Engineer: The target is a DUF6438 domain-containing protein from a Flavobacteriales bacterium, and the binder is a nanobody, numbered sequentially along its chain.

Target: MNKLFLILFSILLSCGLTKKANTSEIEFIISLQRTACFGTCPIYKIEIFSDGSGIYTGTRFVENIGITKFSLSETQLNLILTKAEAIGFTSMKEEYSEPISDLPTTFIQIKDKRIRDYTGAPKTLKNLENLIDQLYQKAIKQ

Starting nanobody: DVQLVESGGGLVQPGGSLRLSCAASESIAGILSMAWYRQGPGEQRELVAVIYRGGITVYADSVKGRFTISRDNAKNMVYLLMSNLRPEDTAVYYCNRLLGGPWGQGTQVTVSS

Folding the sequences together gives this model.
Amino acid sequence: MNKLFLILFSILLSCGLTKKANTSEIEFIISLQRTACFGTCPIYKIEIFSDGSGIYTGTRFVENIGITKFSLSETQLNLILTKAEAIGFTSMKEEYSEPISDLPTTFIQIKDKRIRDYTGAPKTLKNLENLIDQLYQKAIKQ
Amino acid sequence: DVQLVESGGGLVQPGGSLRLSCAASESIAGILSMAWYRQGPGEQRELVAVIYRGGITVYADSVKGRFTISRDNAKNMVYLLMSNLRPEDTAVYYCNRLLGGPWGQGTQVTVSS
Repeated sequence: MNKLFLILFSILLSCGLTKKANTSEIEFIISLQRTACFGTCPIYKIEIFSDGSGIYTGTRFVENIGITKFSLSETQLNLILTKAEAIGFTSMKEEYSEPISDLPTTFIQIKDKRIRDYTGAPKTLKNLENLIDQLYQKAIKQ
Repeated sequence: DVQLVESGGGLVQPGGSLRLSCAASESIAGILSMAWYRQGPGEQRELVAVIYRGGITVYADSVKGRFTISRDNAKNMVYLLMSNLRPEDTAVYYCNRLLGGPWGQGTQVTVSS
């Protein structure tokens, strides 16, 4: 009740700054995280938001340590989403883990679906993960 | 979540045309990708057409050149114009955001002599 009153008061005193009923909010939609292995595996995280903005966080065994911002075009962002749809990402298992390797675990999330990819995942999932890497790498070189 | 209601289906002869409509309960202007899907009898739901917020469109090979997806952000509508319909196009048609949430009731398209 008090919050609604404050919003109305802001509209009256502001130069038309209102929260439109149909405005899109910037939201987190894609992440790819590569974790440690028994060795020198690159450790980093890529986070991409609905406006195409992205954050790369390099932790270890990577060329860039720390935070780097980047941007994907709407076409590039939708390429990821369209590929995820085509491979049936939302119907995949939430975890692929067989006890036969010391490979790094990759976490990939698109919207509400998160997959822990250690071993035994479909090749199509690996191709989606690699697409995200390629687009990020291209974006930071520009 | 935005509610999406499909309409415009019906019975049509081969070679005919239909326009499907998808009415959104809220603005679709910020939605990155809107899509049409279809599910034939005993089949899995399949992607038919996608329209990106920027206007680029993508189609399944089976409908290229016959179907046109469009969006009207001012009216909160997504359309599927279907031309030169074939019996194989018989299905329940659904709209959704790409990788979206719950499915609506859909609209039945039946192409039959």

How does it sit?

Analyst: All structures and binding effects here are computed predictions, with no experimental measurement behind them. The nanobody lies along a target helix running through Glu74 and Glu85. In CDR1, Leu32 rests against the target's Leu77 and Leu81, and Ser33 hydrogen-bonds to its Asn78. In CDR2, Tyr52 also meets Asn78, while Arg53 and the Gly54 backbone engage Glu74. CDR3's Leu98 and Leu99 cover the helix from Leu81 to Glu85, and framework Tyr37 hydrogen-bonds to Glu85.

Engineer: What does the swap Leu99Lys do in CDR3?

Analyst: It is predicted to weaken binding. Leucine packs against the target's Ala84 and Glu85, and the lysine variant has no reliable placement. Despite the nearby acid, this spot probably suits a compact hydrophobic group.

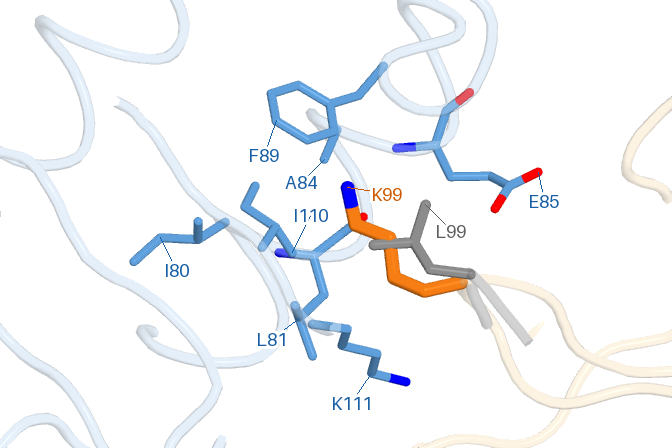
Leu99Lys overlaid on the earlier pose near target Ala84, Glu85 and Lys111, with the old side chain gray, the new one orange and target residues blue. Dashes in these pictures mark polar contacts in a single prediction; the discussion ignores those that don't recur across predictions.

Engineer: And Tyr52Trp with Leu98Ala?

Analyst: The pair ranks lower, and its docking is uncertain. Tryptophan adds bulk beside the target's Asn78, while alanine removes most of a side chain touching Leu81, Thr82 and Glu85. Either could be responsible.

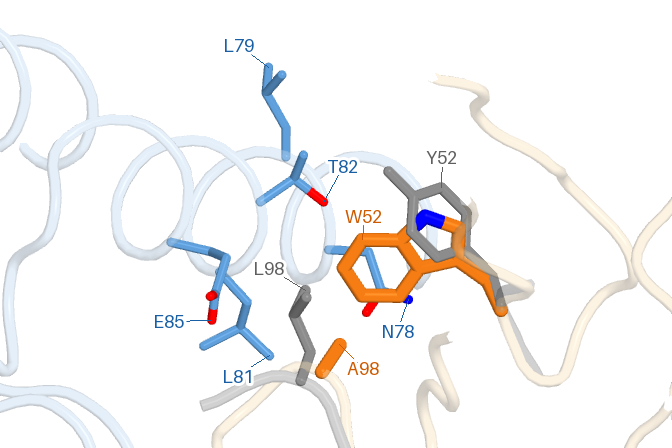
Tyr52Trp and Leu98Ala overlaid on the earlier pose, by target Asn78, Leu81, Thr82 and Glu85.

Engineer: How about Leu32Thr in CDR1?

Analyst: The predicted effect is negative, with no dependable pose. Threonine is shorter and more polar, so it probably covers the target's Leu77 and Leu81 less well.

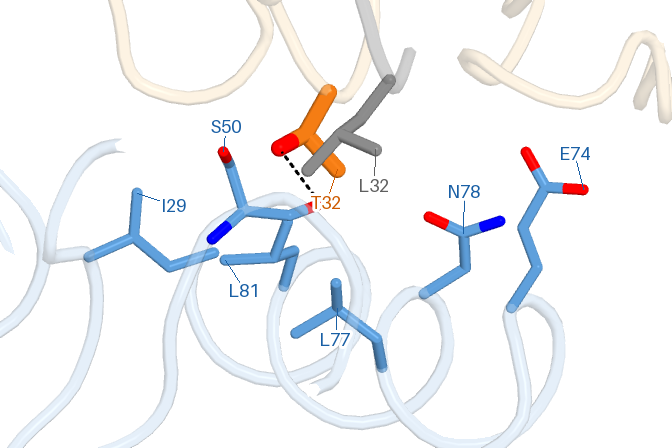
Leu32Thr beside target Leu77 and Leu81.

Engineer: Ser33Arg together with Leu99Phe?

Analyst: That is inferior by the score, and the pose is unresolved. A long cation replaces the serine bonded to the target's Asn78, and a ring replaces the leucine against Ala84. Crowding is plausible at either site.

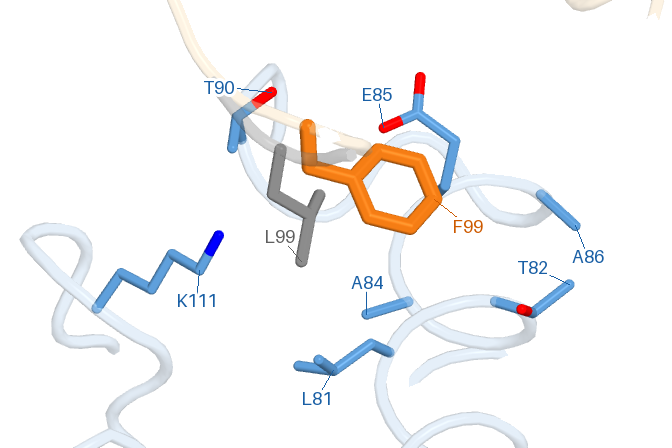
Leu99Phe overlaid on the earlier pose, near target Leu81, Ala84 and Glu85.

Engineer: What about Leu98Tyr?

Analyst: It is predicted to be damaging. Leucine lies against the target helix while its backbone hydrogen-bonds to the target's Lys111. The variant cannot be placed with confidence, but a rigid ring may fit that space poorly.

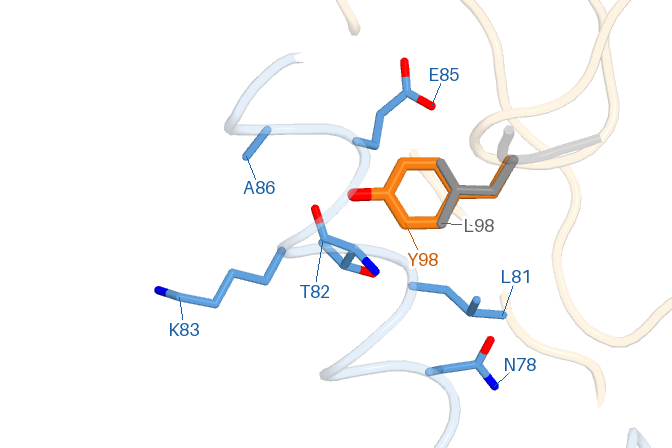
Leu98Tyr overlaid on the earlier pose, near target Leu81, Thr82 and Glu85.

Engineer: How do Gly30Arg and Val50Ile fare together?

Analyst: They are predicted to strengthen binding, and this becomes the running best. Gly30 only grazes the target's Ser24, whereas arginine packs against Glu25. Val50 has no consistent target contact, and the slightly larger isoleucine brushes Thr82. This round cannot separate their contributions.

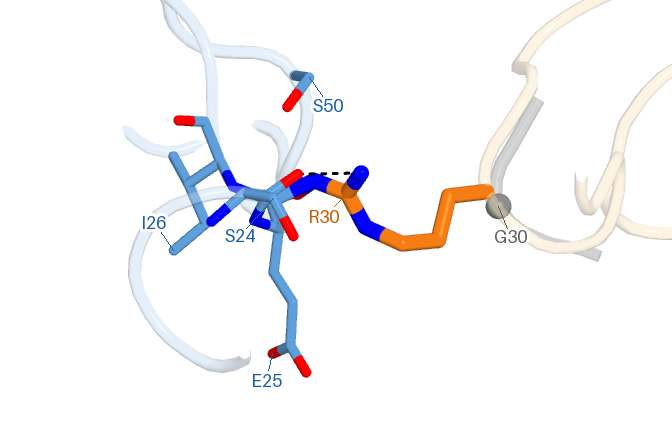
Gly30Arg near target Ser24 and Glu25.

Engineer: What if Arg30Gly reverses one of them?

Analyst: It is predicted to be tolerated, ranking about level. Contact with the target's Glu25 gives way to a light touch on Ser24. That points to Ile50 as the likelier source of the gain. The running best keeps both Arg30 and Ile50.

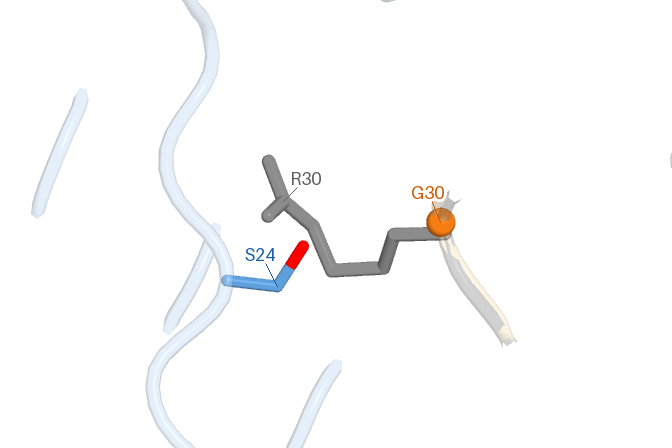
Arg30Gly near target Ser24, with the old binder overlaid on the new pose.

Engineer: And Gly101Glu in CDR3?

Analyst: It ranks higher and joins the running best. Neither residue holds a steady contact with the target. Elsewhere, the nanobody's Tyr52 loses a hydrogen bond to Thr82, and its Leu99 loses packing against Leu81, so the contacts do not explain the gain.

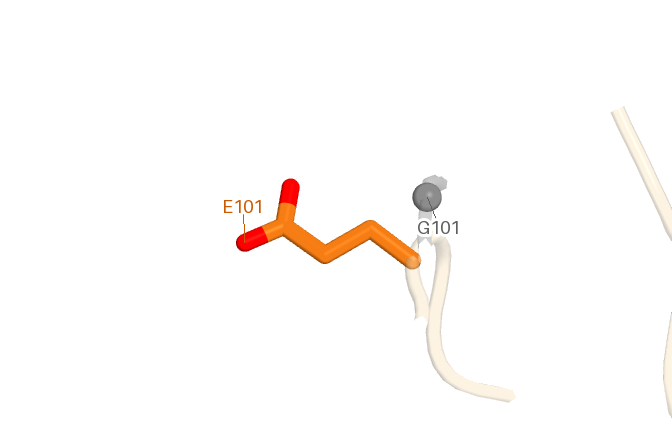
Gly101Glu, with no target residue close enough to draw.

Engineer: What happens with Arg53Trp in CDR2?

Analyst: It is predicted to weaken binding sharply, leaving no trustworthy pose. In the running best, arginine hydrogen-bonds to the backbone of the target's Ser50. Tryptophan lacks its flexible reach and its positive charge, which probably matter beside acidic Glu74.

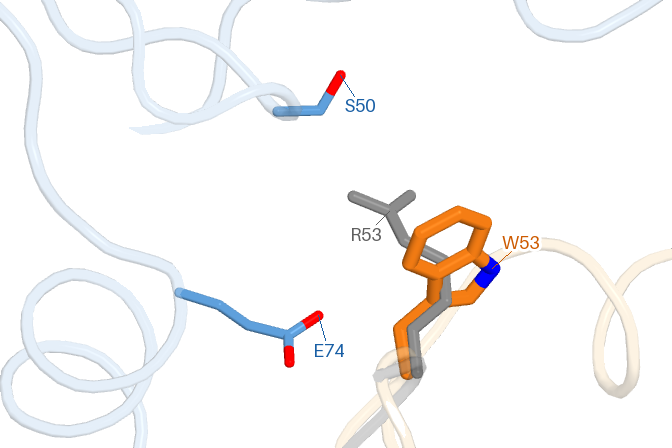
Arg53Trp overlaid on the earlier pose, near target Ser50 and Glu74.

Engineer: Leu32Ile combined with Leu99Trp?

Analyst: The predicted effect is strongly negative, and the placement is uncertain. Isoleucine branches closer to the backbone, which may spoil packing on the target's Leu77. Tryptophan may be too large against Ala84 and Glu85. Neither can be singled out.

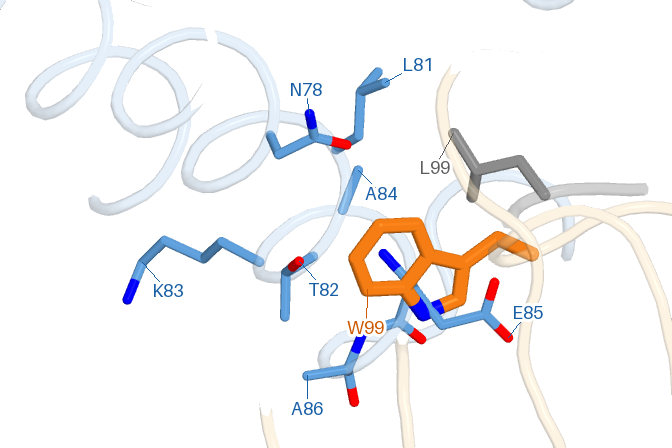
Leu99Trp overlaid on the earlier pose, near target Leu81, Ala84 and Glu85.

Engineer: What does Tyr52Trp do by itself?

Analyst: It ranks far lower. Tyrosine packs against the target's Glu74 and Asn78, while the tryptophan variant finds no convincing pose. The larger ring may not fit against the helix.

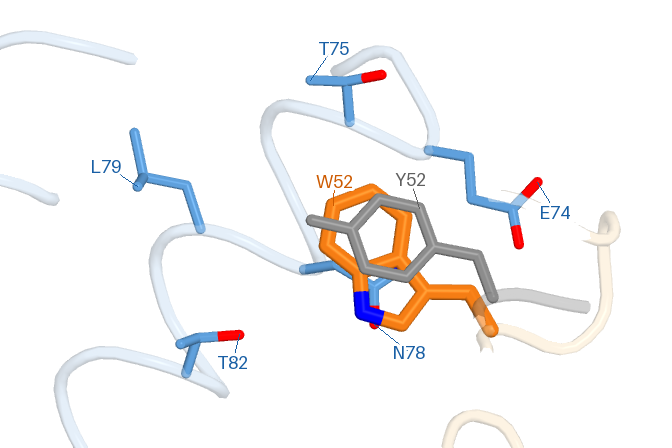
Tyr52Trp near target Glu74, Asn78 and Thr82.

Engineer: And Tyr52Val?

Analyst: It is predicted to be highly advantageous and becomes the running best. Valine still touches the target's Glu74 and Asn78, and new contacts appear in CDR1. Ile31 packs against the target's Glu27, while Leu32 meets Phe28 and forms a backbone hydrogen bond to Glu27. A smaller side chain may let the nanobody settle closer, which would also fit the tryptophan result.

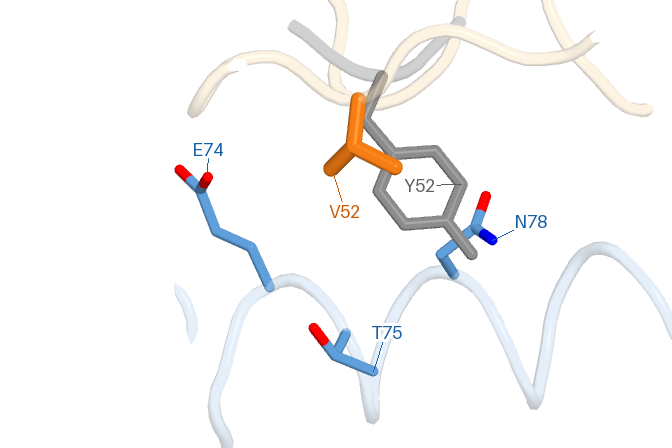
Tyr52Val beside target Glu74, Thr75 and Asn78.

Engineer: How about Ser33Met with Arg97Glu?

Analyst: The pair is far inferior by the score, with no reliable docking. Methionine cannot replace serine's hydrogen bond to the target's Asn78. Arg97, though close to the target's positive Lys111, now forms a salt bridge with Glu27, which glutamate would repel. Either swap could account for the drop.

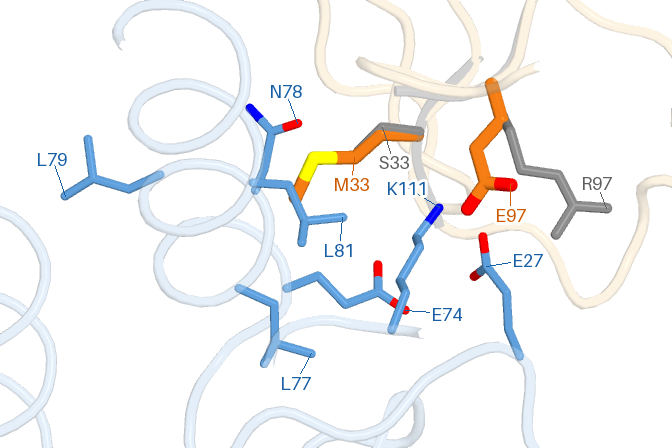
Ser33Met and Arg97Glu overlaid on the earlier pose, near target Glu27, Asn78 and Lys111.

Engineer: What about Ser33Asn?

Analyst: It is predicted to be very damaging. Asparagine keeps the hydrogen bond to the target's Asn78, but the nanobody's Ile31 and Leu32 lose their contacts with Glu27 and Phe28. Its extra size may displace CDR1, so preserving one bond is not enough.

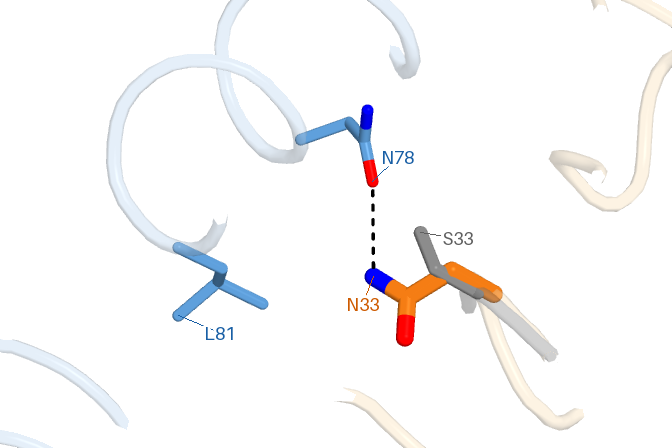
Ser33Asn beside target Asn78 and Leu81.

Engineer: And Arg53Tyr?

Analyst: That ranks much lower, and the pose is in doubt. Arginine here both bonds to the target's Ser50 backbone and forms a salt bridge with Glu74. As with tryptophan, a neutral ring probably cannot do both jobs.

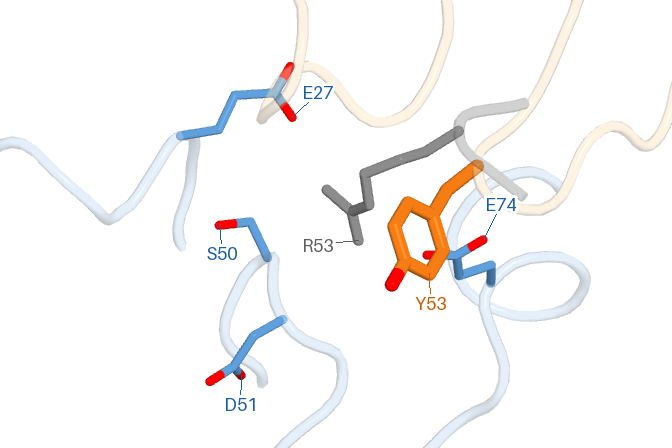
Arg53Tyr overlaid on the earlier pose, near target Ser50, Asp51 and Glu74.

Engineer: What do Arg30Ser and Leu98Gly do together?

Analyst: They are predicted to weaken binding greatly, with no settled pose. The replaced side chains pack against the target's Glu25 and Leu81, respectively. Since position 30 tolerates glycine in an earlier round, losing Leu98 is the likelier cause, though it is not isolated here.

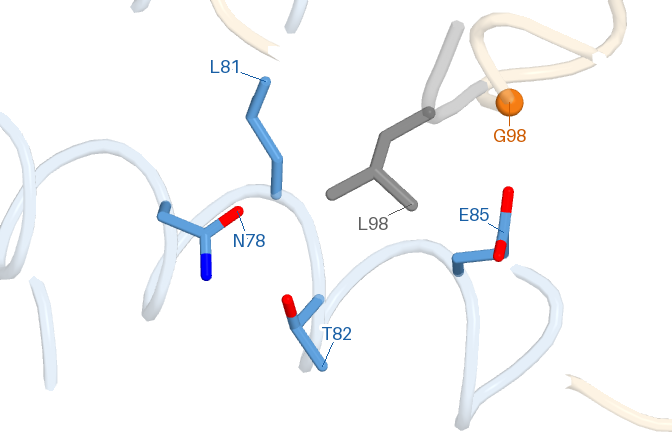
Leu98Gly overlaid on the earlier pose, near target Leu81, Thr82 and Glu85.

Engineer: Which design comes out best overall?

Analyst: The one carrying Gly30Arg, Val50Ile, Tyr52Val and Gly101Glu. It ranks far higher than the start, and its interface is predicted with confidence.

Final nanobody: DVQLVESGGGLVQPGGSLRLSCAASESIARILSMAWYRQGPGEQRELVAIIVRGGITVYADSVKGRFTISRDNAKNMVYLLMSNLRPEDTAVYYCNRLLGEPWGQGTQVTVSS

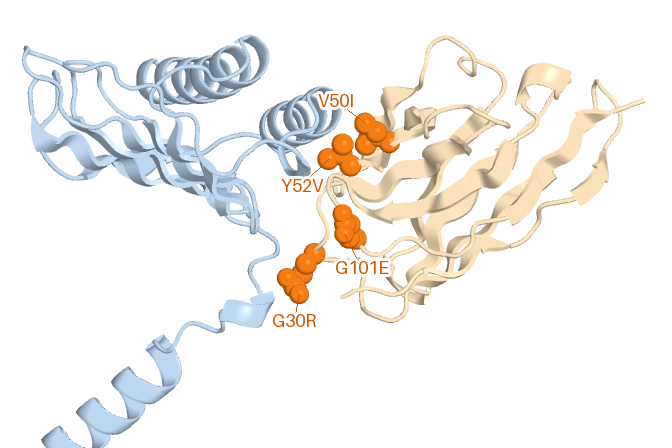
The whole final complex, with the target pale blue, the nanobody pale orange and side chains that differ from the start as orange spheres.

Engineer: So what does this target want from a binder?

Analyst: The predictions favor leucines at nanobody positions 32, 98 and 99, covering the target's Phe28, Leu77, Leu81 and Ala84. Beside the target's Asn78, they favor small side chains, serine at 33 and valine at 52, which seem to let CDR1 reach Glu27 and Phe28. The target's acids pair with the nanobody's polar groups: Glu74 with Arg53, Glu27 with Arg97, and Glu85 with Tyr37, though the last two pairings are not tested in isolation. Ile50 and Glu101 appear helpful despite little or no contact, and position 30 accepts either arginine or glycine.

The predictions argue against aromatic rings at 53 or 98, tryptophan at 52, lysine at 99, threonine at 32, and even a modest enlargement at 33. Along this helix, close fit appears to matter more than added bulk.